User: The target is the divalent cation tolerance protein from Erythrobacteraceae.

Target sequence: MSAMVYCPFPDHEAARRASNTLLDKKLIACANIIGETESIYDWKGERSTDHEVAVLFKTSKERLNDTVGCLAQIHPYDTPAIIGWHCDVISEATGAWIEEVTLGS

Starting nanobody, numbered sequentially: QVQLQESGGGLVQAGGSLRLSCAASGYPVSTYGTGWYRQAPGKEREFVAAILSSGITLYADSVKGRFTISRDNAKNTVYLQMNSLKPEDTAVYYCAAIIWVNGILTTYWGQGTQVTVSS

Co-folded model of the target and the binder:
């Protein structure tokens, strides 16, 4: 049983640091640093545009909350956007790999 | 209702040790993550250490090897053992809880405890 987490970062260095921390702690099996993204949003009544680096993290259902919690504590933003969800379907080999890394051994 | 009460701060000479405590209520420290942040005068609040629900610990590079986070689930308390203290460790230390409420992960803060390290 697997889960995903989406989180943007201010730059590639922040994304890599967070990814390596999560990997070192076995909270995720993989981080896909997708790359530069243009973020358009409303904040306190004003429209803003920022450039960020988007990351998708692969984890287990059991580690999802801890992964989000860890990101919340180590992220350079005061109010980072961290969104997690469960995988409804996953290939057997991928699911086994994620569980081995995050729950096994 | 989530509440966090820090204690154990104070004045200590460089090279000394202190143990901070964070007494938590309104959530079990065994189920959610709890961490420590610090803020020195004129600086932004920075991450220090965390213990996650699974027991996994995280440390800022600046404190690795000197600080140890732990918890006592029976007392619902999280501790930060600070050894080999440096003047640069002088700050207000805050306990923080990260809690899942209705699908939203929310951070709750304590009031802070002052740690002053003199040379």

Advisor: The structures and binding effects are predictions, not measurements, and may be mistaken.

User: What do Leu52→Asn in the binder's CDR2 and Leu105→Val in CDR3 do?

Advisor: Predicted affinity is lower. Neither this design nor the start has a reliable modelled pose, so contacts cannot explain the difference.

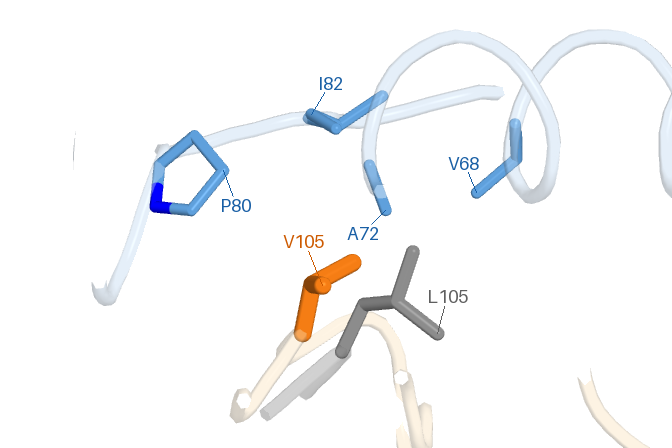
Leu105→Val near target Val68 and Ala72, with the old binder laid onto the new pose (old side chain gray, new orange, target blue). In every panel, a dashed line is a polar contact in that particular model; the text counts only contacts that most of the models share.

User: What about Thr57→Glu in CDR2 with Trp100→Tyr in CDR3?

Advisor: The calculation disfavors the pair. The binder's placement remains uncertain, leaving no structural explanation, and the start is kept.

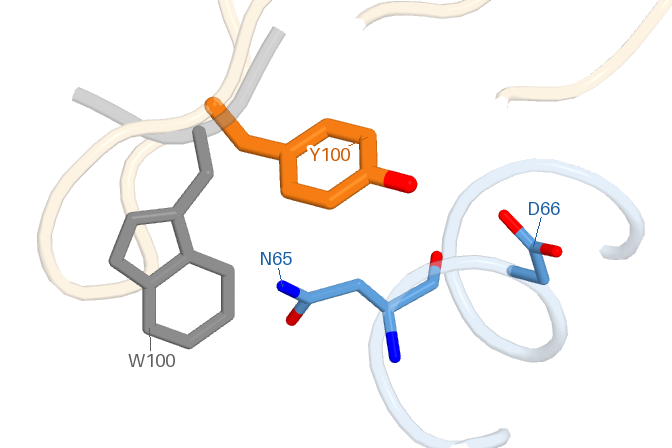
Trp100→Tyr near target Asn65 and Asp66.

User: And Tyr32→Ala with Gly33→Ser, in CDR1?

Advisor: Predicted binding is much stronger, making this the best design so far. A well-defined pose appears, with Ser33 hydrogen-bonding to the target's helical Gln73 through both backbone and side chain. Ala32 makes no consistent contact. The small hydroxyl side chain plausibly anchors the loop, though removing the tyrosine may also matter.

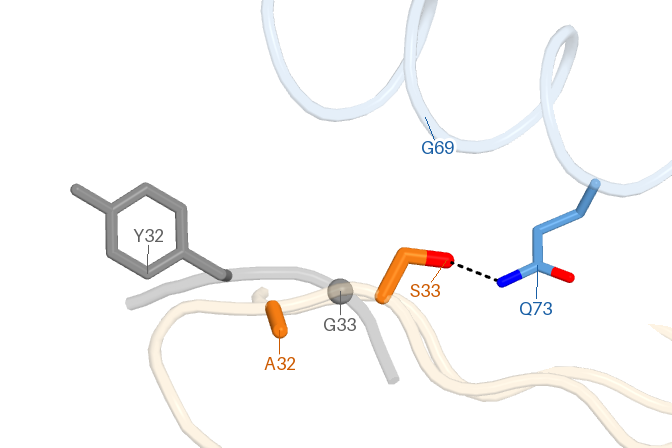
Gly33→Ser and Tyr32→Ala, with target Gly69 and Gln73.

User: Building on that, what about Leu58→Arg in CDR2 with Leu105→Ile?

Advisor: Predicted affinity is far lower. Leu58 rests against target Lys25 and Cys70, and Leu105 against target Val68, but the mutant cannot be placed reliably. Arginine beside a lysine may cause repulsion, though its effect is not isolated.

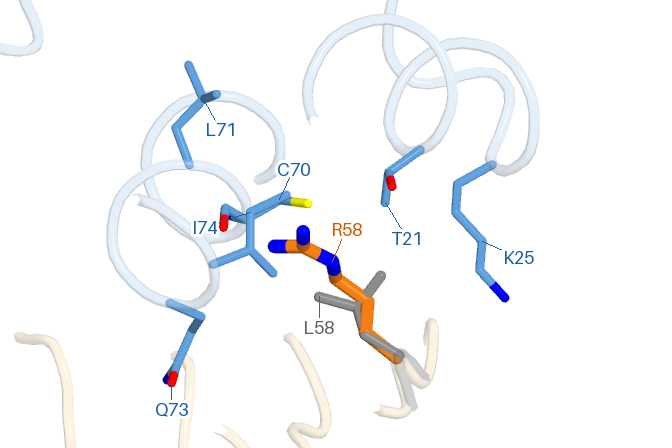
Leu58→Arg laid onto the earlier pose, near target Lys25 and Cys70.

User: How do Leu52→Phe and, in CDR3, Ile98→Leu fare?

Advisor: They are disfavored by the calculation. Phe52 keeps leucine's contacts with target Asp66 and Cys70 and adds Gly69, but Leu98 loses isoleucine's packing against target Ala72 and Gln73. CDR2 gains other contacts, while binder Ser33 and Tyr37 lose their hydrogen bonds to Gln73, apparently a poor exchange.

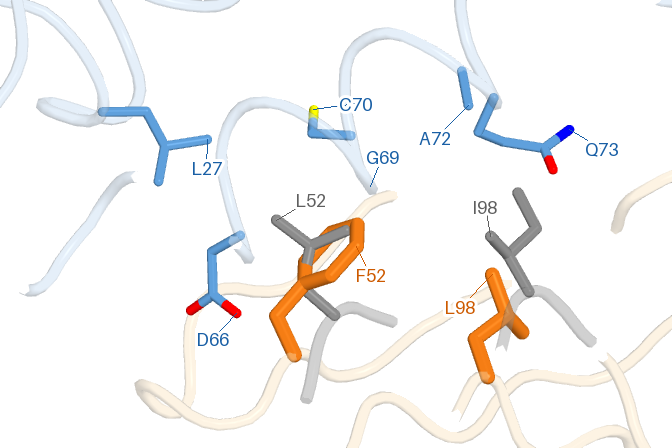
Leu52→Phe and Ile98→Leu, with target Asp66, Cys70, Ala72 and Gln73.

User: What happens with Ser53→Tyr and Ser54→Arg in CDR2?

Advisor: Predicted binding is much weaker. Both serines hydrogen-bond to target Asp66, and replacing them leaves no dependable pose. Arginine could in principle pair with aspartate, but two bulky residues may not fit here.

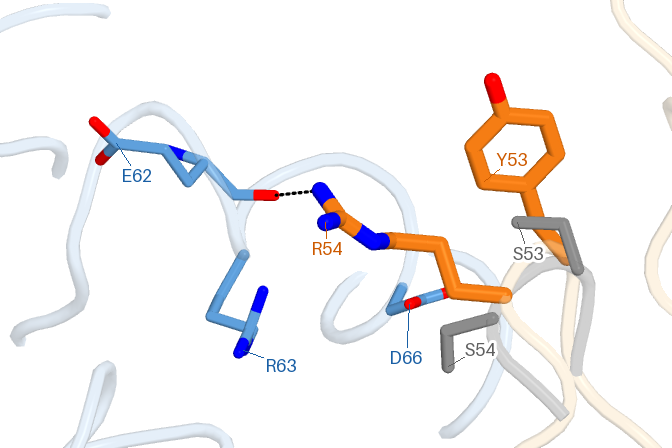
Ser53→Tyr and Ser54→Arg near target Glu62, Arg63 and Asp66.

User: And Ser33→Glu with Leu105→Asp?

Advisor: The calculation strongly disfavors them, and the pose becomes uncertain. Carboxylates replace both a hydrogen-bond partner of target Gln73 and a nonpolar contact with target Val68. Burying either charge is probably costly.

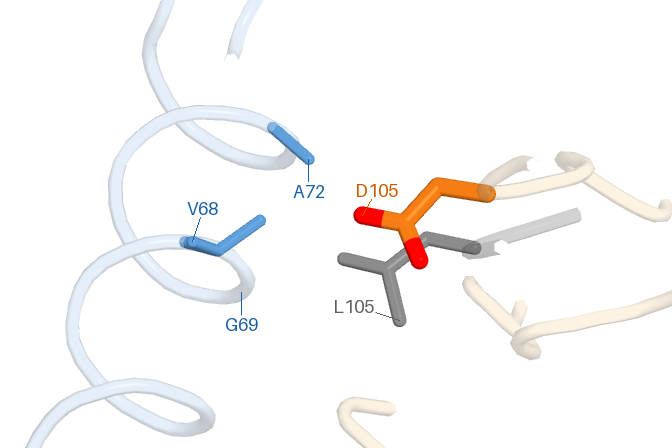
Leu105→Asp laid onto the earlier pose, near target Val68 and Ala72.

User: What about Ser54→Thr with Leu105→Tyr?

Advisor: Predicted affinity is essentially unchanged, so neither is adopted. Thr54 retains a hydroxyl and the hydrogen bond to target Asp66, adding some packing there. Tyr105 keeps the contact with target Val68 and reaches Ala72. Both seem tolerated, at least together.

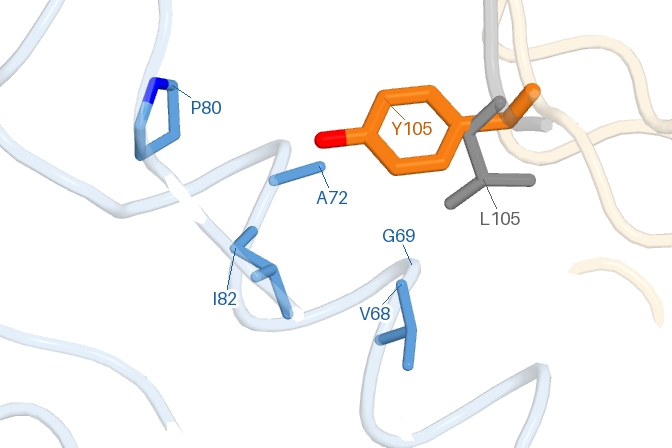
Leu105→Tyr near target Val68, Ala72, Pro80 and Ile82.

User: What does Leu52→Tyr do alone?

Advisor: It makes predicted binding much weaker. The ring adds target Gly69 to leucine's contacts, and binder Ser53 gains a backbone hydrogen bond to target Asp66. However, binder Ser33 and Tyr37 lose their bonds to target Gln73, suggesting that a ring here displaces the neighboring polar network.

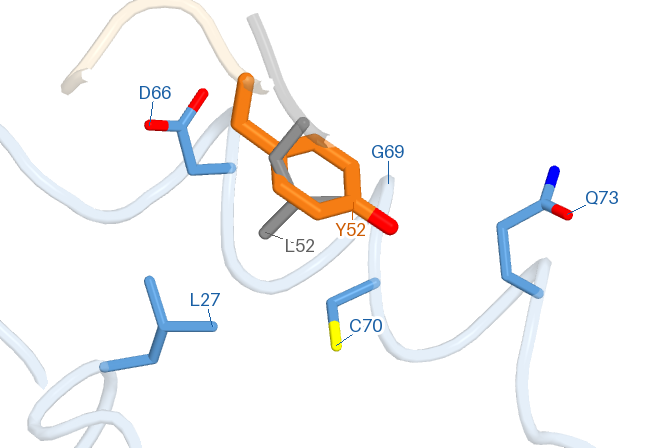
Leu52→Tyr beside target Asp66, Gly69, Cys70 and Gln73.

User: How about Gly35→Asn in CDR1 with Ser53→Glu?

Advisor: This design has far lower predicted affinity. Asn35, like glycine, only grazes target Gln73. Glu53 packs against target Asp66 and Asn65 and makes a backbone hydrogen bond to Asp66, but brings two negative charges together. Binder Ser33 and Tyr37 also lose their Gln73 bonds, so repulsion and lost bonding may both contribute.

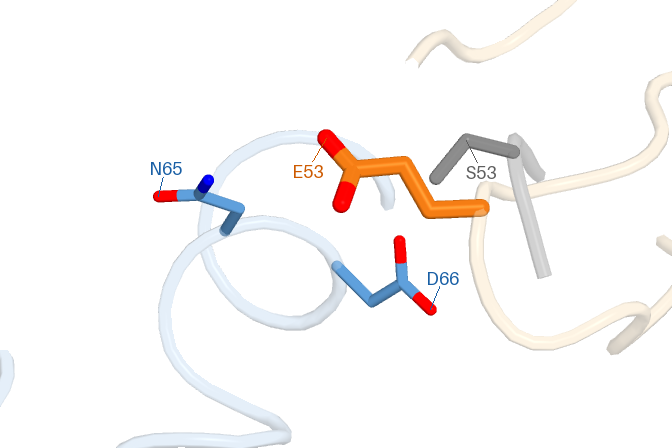
Ser53→Glu beside target Asn65 and Asp66.

User: And Ser33→Tyr by itself?

Advisor: It is heavily disfavored by the calculation. Serine bonds twice to target Gln73, whereas tyrosine yields no trustworthy pose. Both carry a hydroxyl, so the ring's bulk is the likely problem.

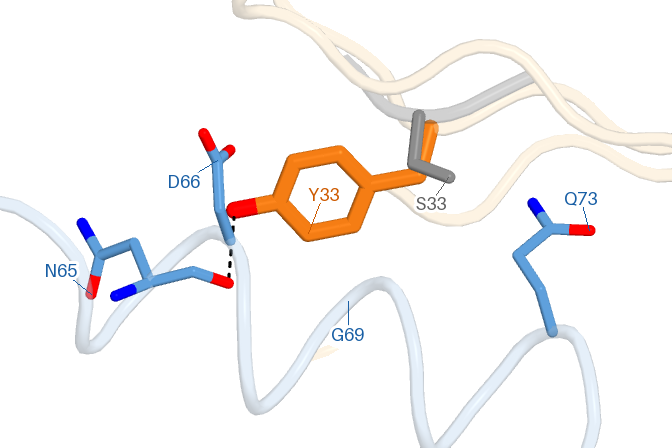
Ser33→Tyr near target Asp66, Gly69 and Gln73.

User: What does Ile98→Val do?

Advisor: Predicted affinity is higher, and this becomes the best design so far. Valine lies against target Ala72 and Gln73 just as isoleucine does, so the contacts do not explain the gain. It may fit more easily, keeping the beta branch with one carbon fewer.

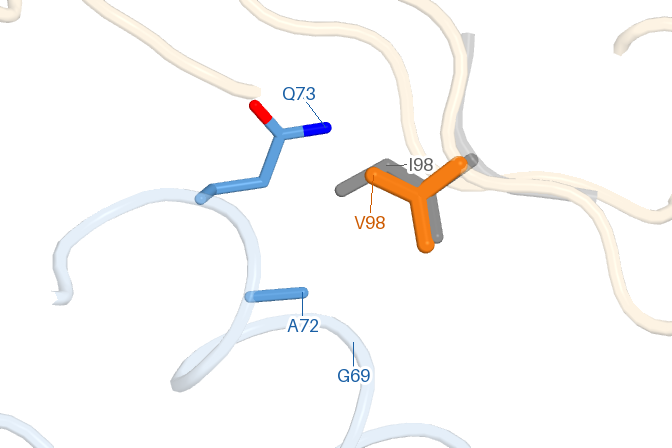
Ile98→Val beside target Gly69, Ala72 and Gln73.

User: With Val98 in place, what about Ala50→Leu and Leu58→Ile in CDR2?

Advisor: Predicted binding is far weaker. Leu50 adds target Cys70 to alanine's Gln73 contact, and Ile58 adds target Thr21 to Lys25 and Cys70. Other contacts form too, although binder Trp100 leaves target Val68. These changes do not readily explain the drop; crowding is one possibility.

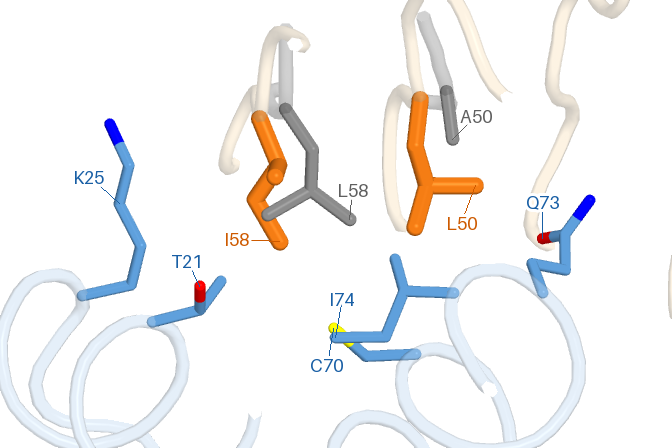
Ala50→Leu and Leu58→Ile, with target Thr21, Lys25, Cys70 and Gln73.

User: And Ser54→Asn?

Advisor: The calculation strongly disfavors it. Asn54 keeps the hydrogen bond to target Asp66 and packs against it, while binder Leu52 loses its contact with that aspartate. Since threonine seems tolerated, asparagine's longer reach may be what disturbs the loop.

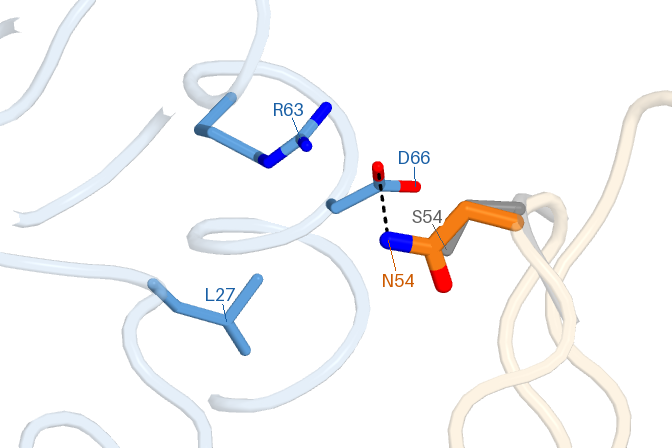
Ser54→Asn near target Leu27, Arg63 and Asp66.

User: What happens with Gly35→Glu?

Advisor: Predicted affinity is much lower. Glycine only brushes target Gln73, and with glutamate the binder has no settled placement. There is probably little room for a long, charged side chain.

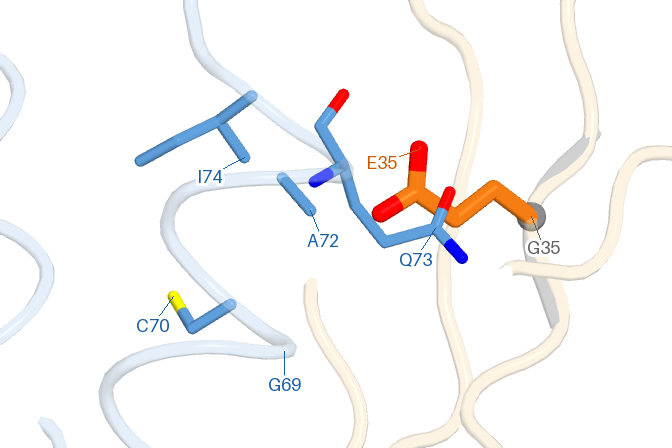
Gly35→Glu laid onto the earlier pose, near target Gln73 and Ile74.

User: How does Leu52→Phe fare alongside Trp100→Phe?

Advisor: Binding is predicted to be weaker. Phe100 preserves tryptophan's contacts with target Asn65 and Val68, and Phe52 again adds target Gly69. Despite gains elsewhere, binder Ser33 and Tyr37 lose their hydrogen bonds to target Gln73, as in the other designs with a ring at 52.

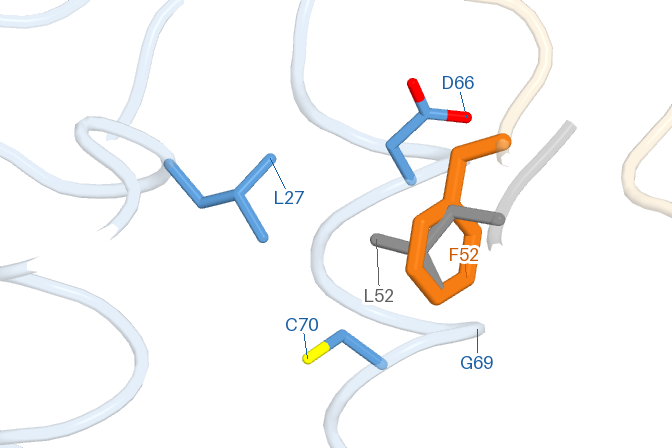
Leu52→Phe near target Leu27, Asp66, Gly69 and Cys70.

User: What about Ser53→Ala with Trp100→Ile?

Advisor: The calculation strongly favors this pair, which gives the best design so far. Ser53 makes only glancing contact with target Asp66 in the Val98 design, whereas Ala53 forms a backbone hydrogen bond to it. Ile100 keeps target Asn65 but gives up Val68. Target Gln73 gains packing from binder Tyr37 and a backbone hydrogen bond from binder Ala96. Smaller side chains may let the binder sit closer, though neither mutation can be credited alone.

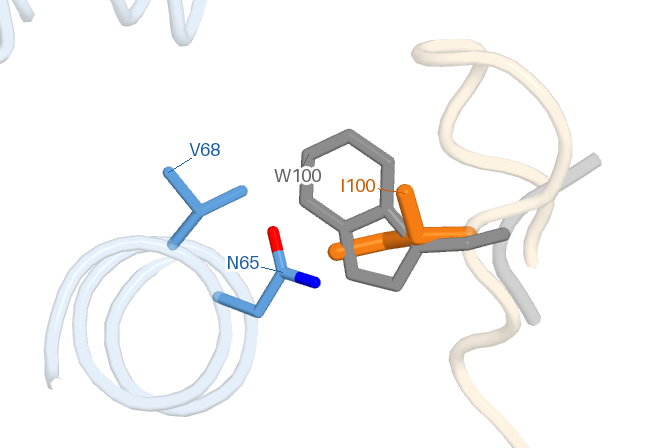
Trp100→Ile beside target Asn65 and Val68.

User: From there, what does Val98→Asp do?

Advisor: Predicted binding is much weaker. Aspartate trades valine's packing against target Ala72 and Gln73 for a hydrogen bond to Gln73. The binder loses Ser33's side-chain bond and the backbone bonds from Ala53 and Ala96. One new bond apparently cannot repay those losses and the partial burial of a charge.

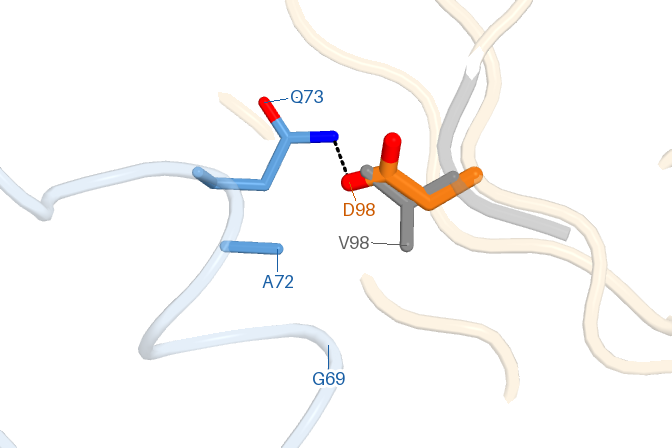
Val98→Asp beside target Gly69, Ala72 and Gln73.

User: And Ser33→Thr with Leu52→Gly?

Advisor: They give far lower predicted affinity. Thr33 packs against target Gly69, Cys70 and Gln73 and keeps the backbone bond to Gln73, but loses the side-chain one. Gly52 merely skims target Asp66, where leucine covers Leu27, Asp66 and Cys70. Either loss could be responsible.

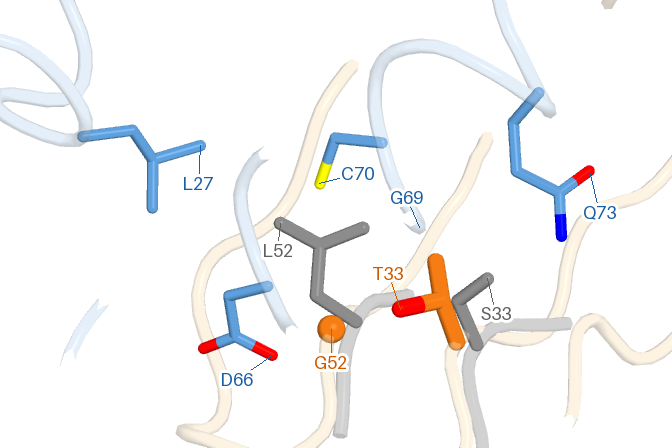
Ser33→Thr and Leu52→Gly, with target Leu27, Asp66, Cys70 and Gln73.

User: Which design ranks highest overall?

Advisor: The one carrying Tyr32→Ala, Gly33→Ser, Ser53→Ala, Ile98→Val and Trp100→Ile. Its predicted binding is much stronger than the start's, and its interface is confidently modelled.

Its sequence: QVQLQESGGGLVQAGGSLRLSCAASGYPVSTASTGWYRQAPGKEREFVAAILASGITLYADSVKGRFTISRDNAKNTVYLQMNSLKPEDTAVYYCAAVIIVNGILTTYWGQGTQVTVSS

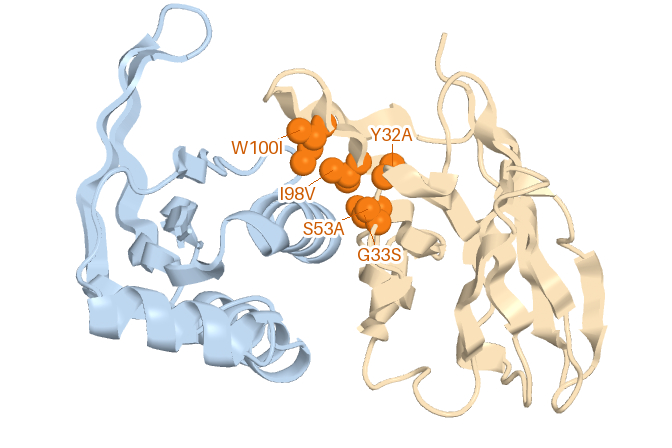
The final complex, with the target pale blue, the binder pale orange and side chains that differ from the start as orange spheres.

User: What does this target want from a binder?

Advisor: The predictions favor a close fit around target Gln73, with hydrogen bonds from binder Ser33, Tyr37 and the Ala96 backbone, and packing from Phe47, Ala50 and Val98. Serine is preferred at 33, and a compact, beta-branched nonpolar residue at 98.

Around target Asp66, they favor leucine at binder position 52, a small residue at 53 and a short hydroxyl side chain at 54. Binder Ile56, Thr57 and Leu58 meet target Lys25, and framework Arg45 forms a salt bridge with target Asp78. Binder Ile100 and Leu105 supply nonpolar packing along the target helix at Asn65, Val68 and Ala72.

The calculation disfavors rings at binder positions 33 and 52, acids at 35 and 98, and asparagine at 54. Designs with charges at 33, 53, 54, 58 or 105 also rank lower, though only paired mutations support that. Extra contacts alone do not ensure higher predicted affinity, especially when they cost the hydrogen bonds to target Gln73.